Engineer: What surface does this nanobody cover on its target, a carrier domain-containing protein from Gammaproteobacteria?
Target sequence: MTQLNAILVANKIKEIISERLDLDIPISGINETAGLASEVGVDSIGFIELKFQCEEEFKIQIDEEEFVPEHFFSVHTLSSFIIEKSGALQQ
Starting nanobody: QVQLQESGGGLVQPGGSLRLSCAASGSTFGIWGMGWYRQPPGKQREWVATIWRSGTTLYADSVKGRFAISRDNAKNTVYLQMNDLKPEDTAVYYCNAWVGWTDSWGQGTQVTVSS

Predicted structure:
């Protein structure tokens, strides 16, 4: 059983946000539970890019019905979704 | 446009309880979730709790077991039941709604926990 480490997934998501979305925010400035729209400043284009970066990085496909604010609210919710999605694919 | 109206704030002694309400009006069909943030004096705004359209609830560690978020879908109103209040819960509490891929905010309601 391949296990994604929640800490590693969350840190990778912060790296994507910090380095790949054209936001001027360091990894240390991204609280895991902060709202990505309201506190971190990801906009609608940024969420689309975040989806693609997560798909590439974690080798998953995020379906249209899964690309919703509930999953992308924070680094915490997104990492939880990615871990569940990865576990489901291996089952 | 979504308008958010908070109510229920006030002064309370440590160990007491308050219930905050946030009524959403306007174009509410686009609301994916609603929740609460708070801004303690001299600090950055921090997340408290969220309830999603699915019914899923999430809580900050600092309030788990003491606060409960709920929703009345017929009224488009979200409640935050705050029990066992502590001085560190003193803050302006802001209602927030996730509309599409952005947030809408209320004006805030003051909660003060002091003896």
């Amino acid at each position: 059983m391949t296990q994604l480490n929640a800490i590693l997934v969350a840190n990778k998501i912060k790296e994507i946000i910090s380095e790949r979305l054209d936001l001027d925010i360091p990894i240390s400035g991204i609280n895991e539970t902060a709202g990505l729209a309201s506190e971190v400043g990801v906009d609608s284009i940024g969420f689309i890019e975040l989806k693609f970066q997560c798909e590439e990085e974690f080798k998953i496909q995020i379906d249209e019905e899964e690309f919703v604010p509930e999953h992308f609210f924070s680094v915490h919710t997104l990492s939880s979704f990615i871990i569940e999605k990865s576990g489901a694919l291996q089952q | 446009q979504v308008q958010l109206q908070e109510s229920g704030g006030g002064l309370v002694q440590p160990g007491g309880s308050l219930r905050l309400s946030c009524a959403a009006s306007g174009s509410t069909f686009g609301i994916w979730g609603m929740g609460w943030y708070r801004q303690p004096p001299g600090k950055q705004r921090e997340w408290v709790a969220t309830i999603w359209r699915s019914g899923t609830t999430l809580y900050a560690d600092s309030v788990k077991g003491r606060f409960a978020i709920s929703r009345d879908n017929a009224k488009n109103t979200v409640y935050l039941q705050m029990n066992d209040l502590k001085p560190e819960d003193t803050a302006v509490y802001y209602c927030n709604a996730w509309v599409g891929w952005t947030d809408s905010w209320g004006q805030g309601t003051q909660v003060t926990v002091s003896s």

Analyst: A patch of helices and loops, with hydrophobic Phe47, Val68, Pro69 and Phe73 alongside polar Ser38, Glu39 and Glu70. Numbering is sequential along each chain, without an antibody scheme. All structures and outcomes here are computed, not measured.

Engineer: Is the nanobody's p.Trp52Tyr variant a stronger or weaker candidate for binding?

Analyst: Weaker, the predictions suggest. In CDR2, Trp52 rests against the target's Pro69, Glu70 and Phe73. Tyrosine yields no reliable pose; its smaller ring or its hydroxyl may be responsible.

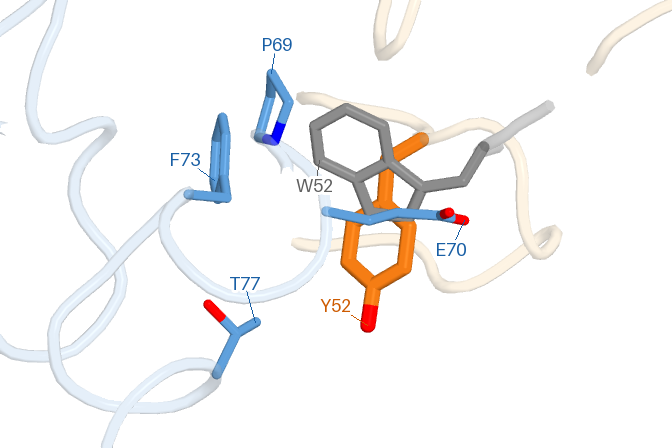
The p.Trp52Tyr change near Pro69, Glu70 and Phe73, with the old side chain gray, the new one orange and target residues blue. The close-ups each come from a single predicted structure, whose polar contacts are dashed; the description keeps to bonds found in a majority of the models.

Engineer: Does p.Asp103Tyr improve recognition?

Analyst: No, predicted recognition is about the same. CDR3's Asp103 hydrogen-bonds to the target's Ser38, while tyrosine lies against Ala37 and Ser38. Packing may offset the lost bond. Aspartate stays.

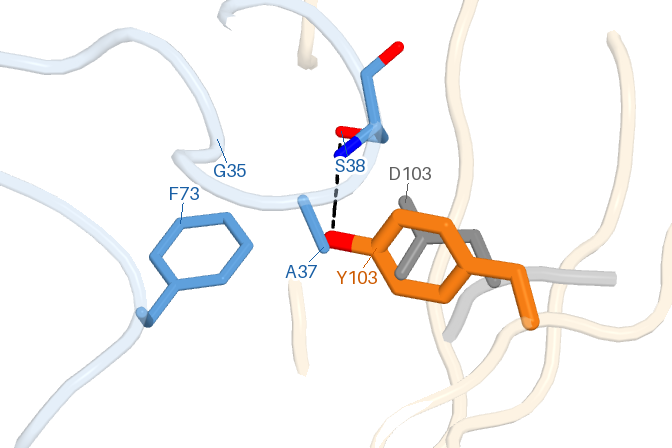
The p.Asp103Tyr change near target Ala37 and Ser38.

Engineer: Does p.Thr56Ser bind less well than the working design?

Analyst: Yes, less well in the modelling. CDR2's Thr56 hydrogen-bonds to the target's Glu70. Serine keeps a hydroxyl, yet its complex is uncertain. Perhaps it positions that donor less well.

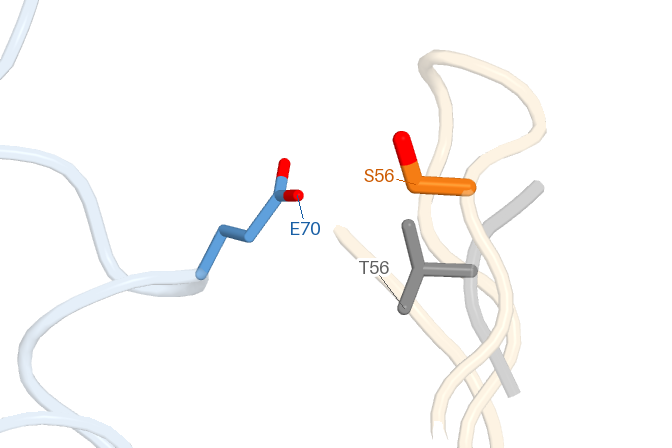
The p.Thr56Ser change near target Glu70.

Engineer: Is p.Thr50Val/p.Trp52Asn/p.Trp101Phe a stronger or weaker candidate?

Analyst: Far weaker by prediction, with no dependable pose. CDR2's Thr50 only grazes the target's Phe73, but CDR3's Trp101 nestles among target Ser44, Phe47, Phe67, Val68, Pro69 and Phe72. Shrinking both tryptophans plausibly costs hydrophobic contact, though no single change can be blamed.

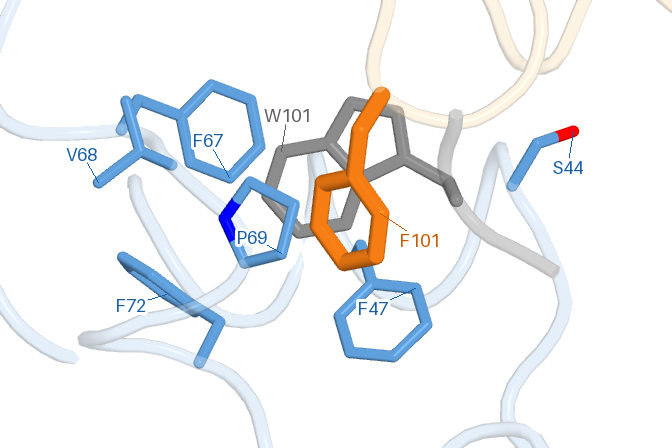
The p.Trp101Phe change among target Phe47, Phe67, Val68, Pro69 and Phe72.

Engineer: Does p.Trp32Leu/p.Gly100Phe/p.Asp103Tyr improve recognition?

Analyst: No, computed recognition worsens, and the placement is unclear. CDR1's Trp32 covers the target's Val68 and Pro69, while CDR3's Gly100 skims Pro69. Since p.Asp103Tyr alone is neutral, suspicion falls on the other two changes.

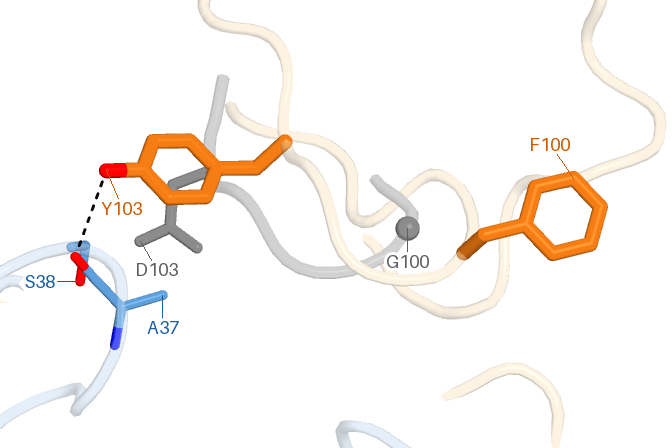
The p.Asp103Tyr and p.Gly100Phe changes, with target Ala37 and Ser38.

Engineer: Does p.Thr50Pro/p.Trp52Gln/p.Gly100Ala bind less well?

Analyst: Yes, it is expected to bind far less well, and no convincing pose emerges. Glutamine removes the ring facing the target's Pro69 and Phe73, proline may distort the nanobody's strand, and alanine restricts CDR3's backbone. Their effects cannot be separated.

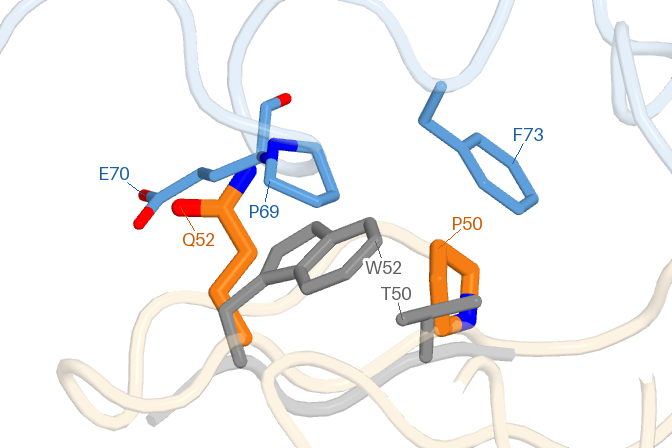
The p.Trp52Gln and p.Thr50Pro changes laid onto the earlier design's pose, near target Pro69, Glu70 and Phe73.

Engineer: Would p.Thr28Ile/p.Phe29Ser/p.Trp98Ile be stronger or weaker?

Analyst: Stronger, by prediction, and it becomes the working design. CDR1 positions 28 and 29 make no consistent target contact before or after. In CDR3, Trp98 touches the target's Ala37, Phe47, Pro69 and Phe73, whereas isoleucine keeps only Pro69 and Phe73. A compact hydrophobe might fit more easily, but the contacts don't explain the gain, and credit goes to the combination.

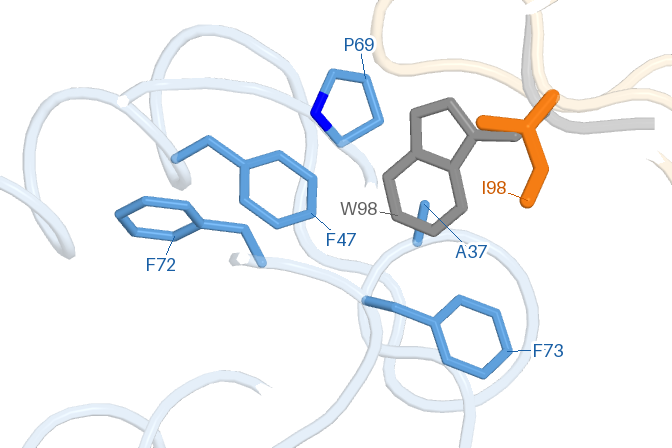
The p.Trp98Ile change near target Ala37, Phe47, Pro69 and Phe73.

Engineer: Does p.Trp32Val improve recognition?

Analyst: No, modelled recognition worsens and the pose becomes doubtful. Valine is hydrophobic but probably too short to replace the indole over the target's Val68 and Pro69.

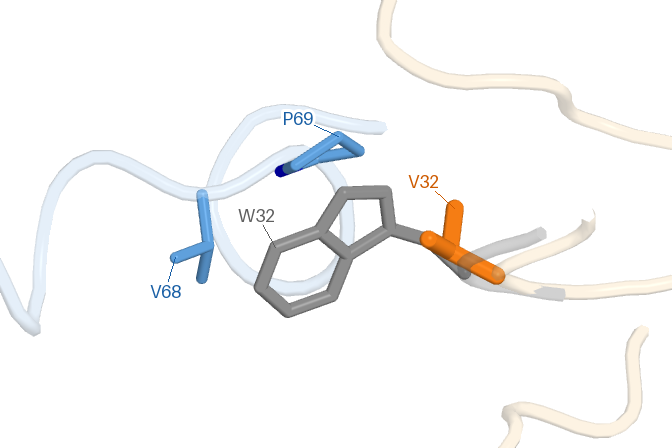
The p.Trp32Val change near target Val68 and Pro69.

Engineer: Does p.Gly100Ser bind less well?

Analyst: Yes, less well as computed, without a trustworthy pose. Glycine's faint contact with the target's Pro69 offers no explanation.

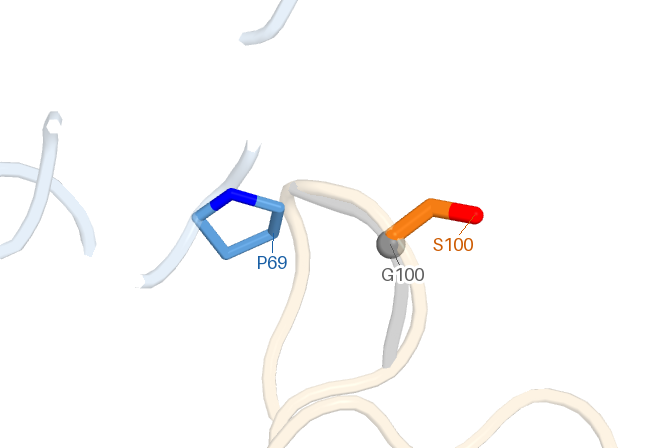
The p.Gly100Ser change near target Pro69.

Engineer: Is p.Ser54Val a stronger or weaker candidate?

Analyst: Far weaker, the modelling indicates, with no settled pose. CDR2's Ser54 hydrogen-bonds to the target's Glu70. Valine's side chain cannot, and likely puts nonpolar bulk beside a carboxylate that needs polar partners.

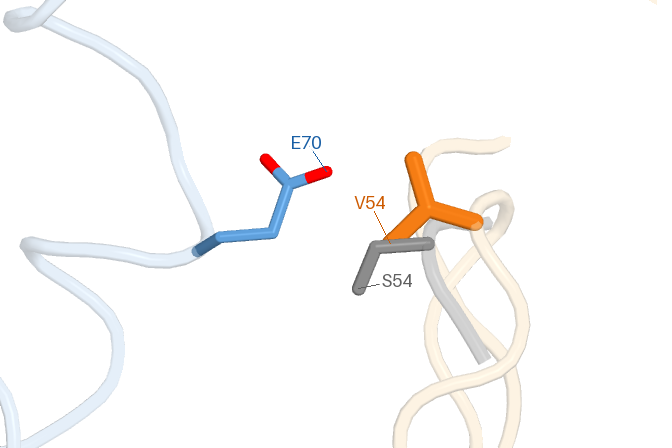
The p.Ser54Val change near target Glu70.

Engineer: Does p.Thr56Asn improve recognition?

Analyst: Yes, predicted recognition improves, so it carries forward. In the current working design, Thr56 merely brushes the target's Glu70. Asparagine restores a hydrogen bond, probably because its amide reaches farther than the hydroxyl of threonine or serine.

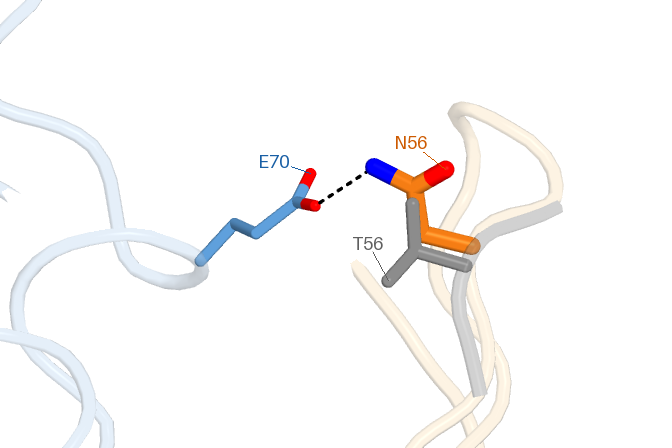
The p.Thr56Asn change near target Glu70.

Engineer: Does p.Trp52Phe bind less well?

Analyst: No, it is predicted to bind better and joins the working design. Phenylalanine gives up the target's Pro69 but keeps Glu70 and Phe73, while the nanobody's Asp103 gains a hydrogen bond to the backbone of target Ser38. A smaller, wholly nonpolar ring may seat better. That would implicate tyrosine's hydroxyl earlier, although that variant has a different background.

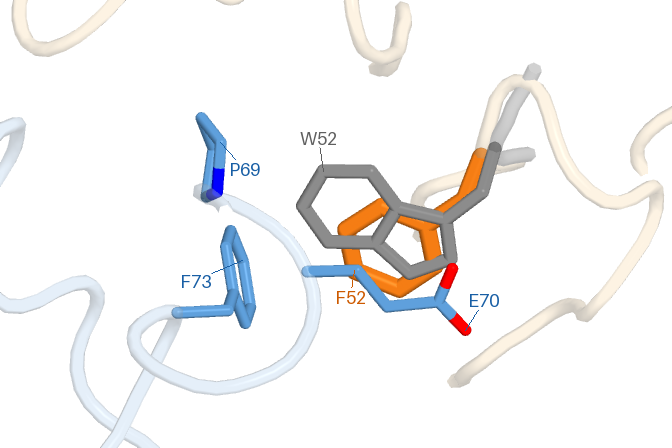
The p.Trp52Phe change near target Pro69, Glu70 and Phe73.

Engineer: Would p.Asp103Asn be stronger or weaker?

Analyst: Neither; it looks equivalent in the predictions. Asparagine still rests on the target's Ser38 but loses the backbone bond, suggesting that neither bond nor charge matters much. Aspartate remains.

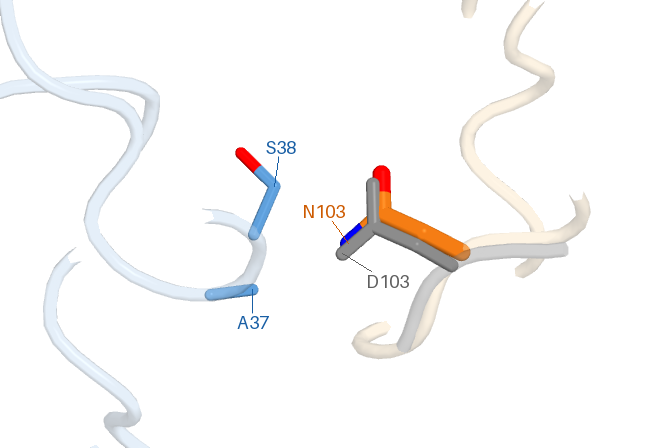
The p.Asp103Asn change near target Ala37 and Ser38.

Engineer: Does p.Trp32Tyr/p.Leu58Tyr/p.Trp101Val improve recognition?

Analyst: No, computed recognition is far worse, and the arrangement is unresolved. This alters the cover over the target's Val68 and Pro69, replaces CDR2's Leu58 against target Phe73, and shrinks Trp101 drastically. Valine probably cannot fill that aromatic pocket, but its effect isn't isolated.

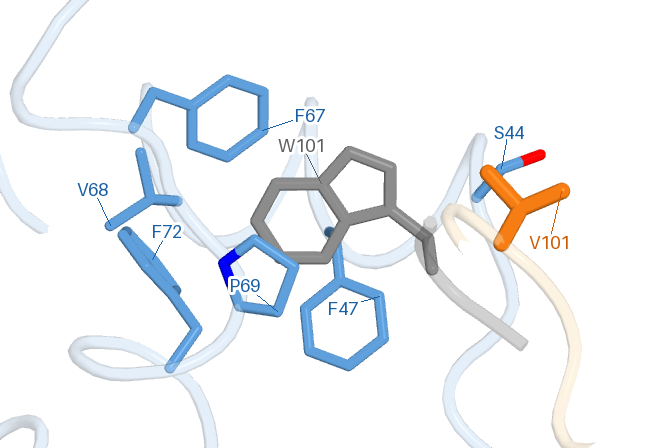
The p.Trp101Val change laid onto the earlier design's pose, among target Phe47, Phe67, Val68, Pro69 and Phe72.

Engineer: Does p.Asp103Gly bind less well?

Analyst: No, about as well in the modelling, and it isn't adopted. Glycine loses the bond to the target's Ser38, only glancing off it and Ala37. The nanobody's Tyr37 switches its hydrogen bond from target Ser38 to the Gly35 backbone, its Arg45 forms a salt bridge with target Glu39, and its Asn96 bonds to Ser38. Meanwhile its Leu58 leaves target Phe73 and its Ile98 leaves Pro69. Gains and losses apparently balance.

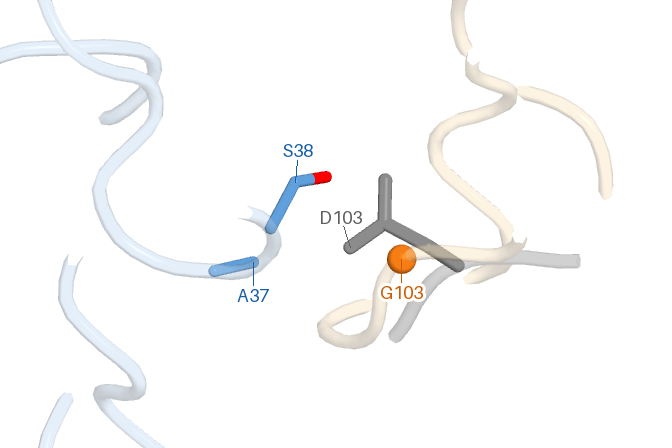
The p.Asp103Gly change near target Ala37 and Ser38.

Engineer: Is p.Gly100Tyr a stronger or weaker candidate?

Analyst: Neither; predicted binding is about equal, so glycine stays. Tyrosine also just skims the target's Pro69. Bulk evidently can fit in this background, so size alone is unlikely to explain serine's result.

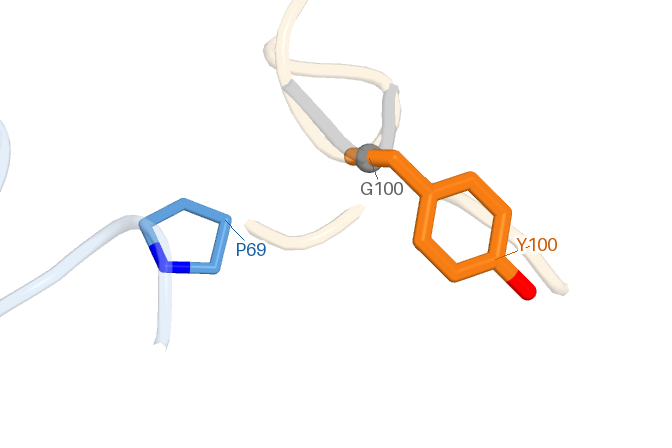
The p.Gly100Tyr change near target Pro69.

Engineer: Which design comes out best overall?

Analyst: The one carrying p.Thr28Ile/p.Phe29Ser/p.Trp52Phe/p.Thr56Asn/p.Trp98Ile. It is predicted to bind far better than the start, with a confidently modelled interface.
Final nanobody: QVQLQESGGGLVQPGGSLRLSCAASGSISGIWGMGWYRQPPGKQREWVATIFRSGNTLYADSVKGRFAISRDNAKNTVYLQMNDLKPEDTAVYYCNAIVGWTDSWGQGTQVTVSS

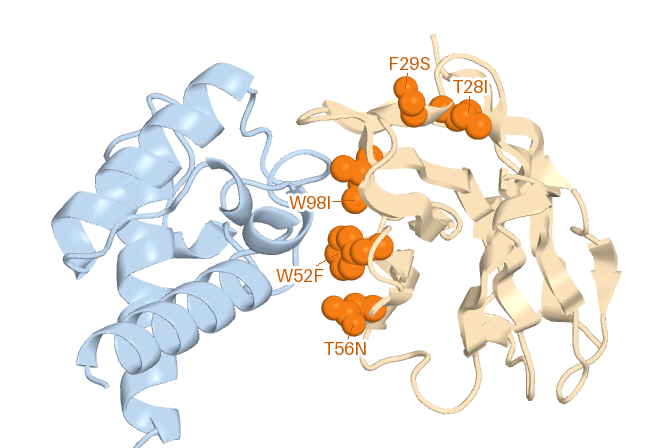
The final complex, with the target pale blue, the nanobody pale orange and side chains that differ from the start as orange spheres.

Engineer: What does this target want from a binder?

Analyst: The predictions favor hydrophobic cover with well-placed polar partners. On the nanobody, that means Trp101 in the pocket around target Phe47, Phe67 and Phe72, Trp32 over target Val68 and Pro69, and Trp47, Phe52, Leu58 and Ile98 around target Phe73. The support for Trp101 and Ile98 comes from contacts and combined changes only.

The target's Glu70 favors hydrogen-bond donors that reach it, here Ser54 and Asn56. Its Ser38 meets the nanobody's framework Tyr37 and Trp105, plus position 103, which tolerates varied side chains.

The predictions argue against valine at nanobody positions 32 or 54, serine at 56 or 100, tyrosine at 52, and combinations that strip aromatic bulk from 52 or 101 while altering other contacts.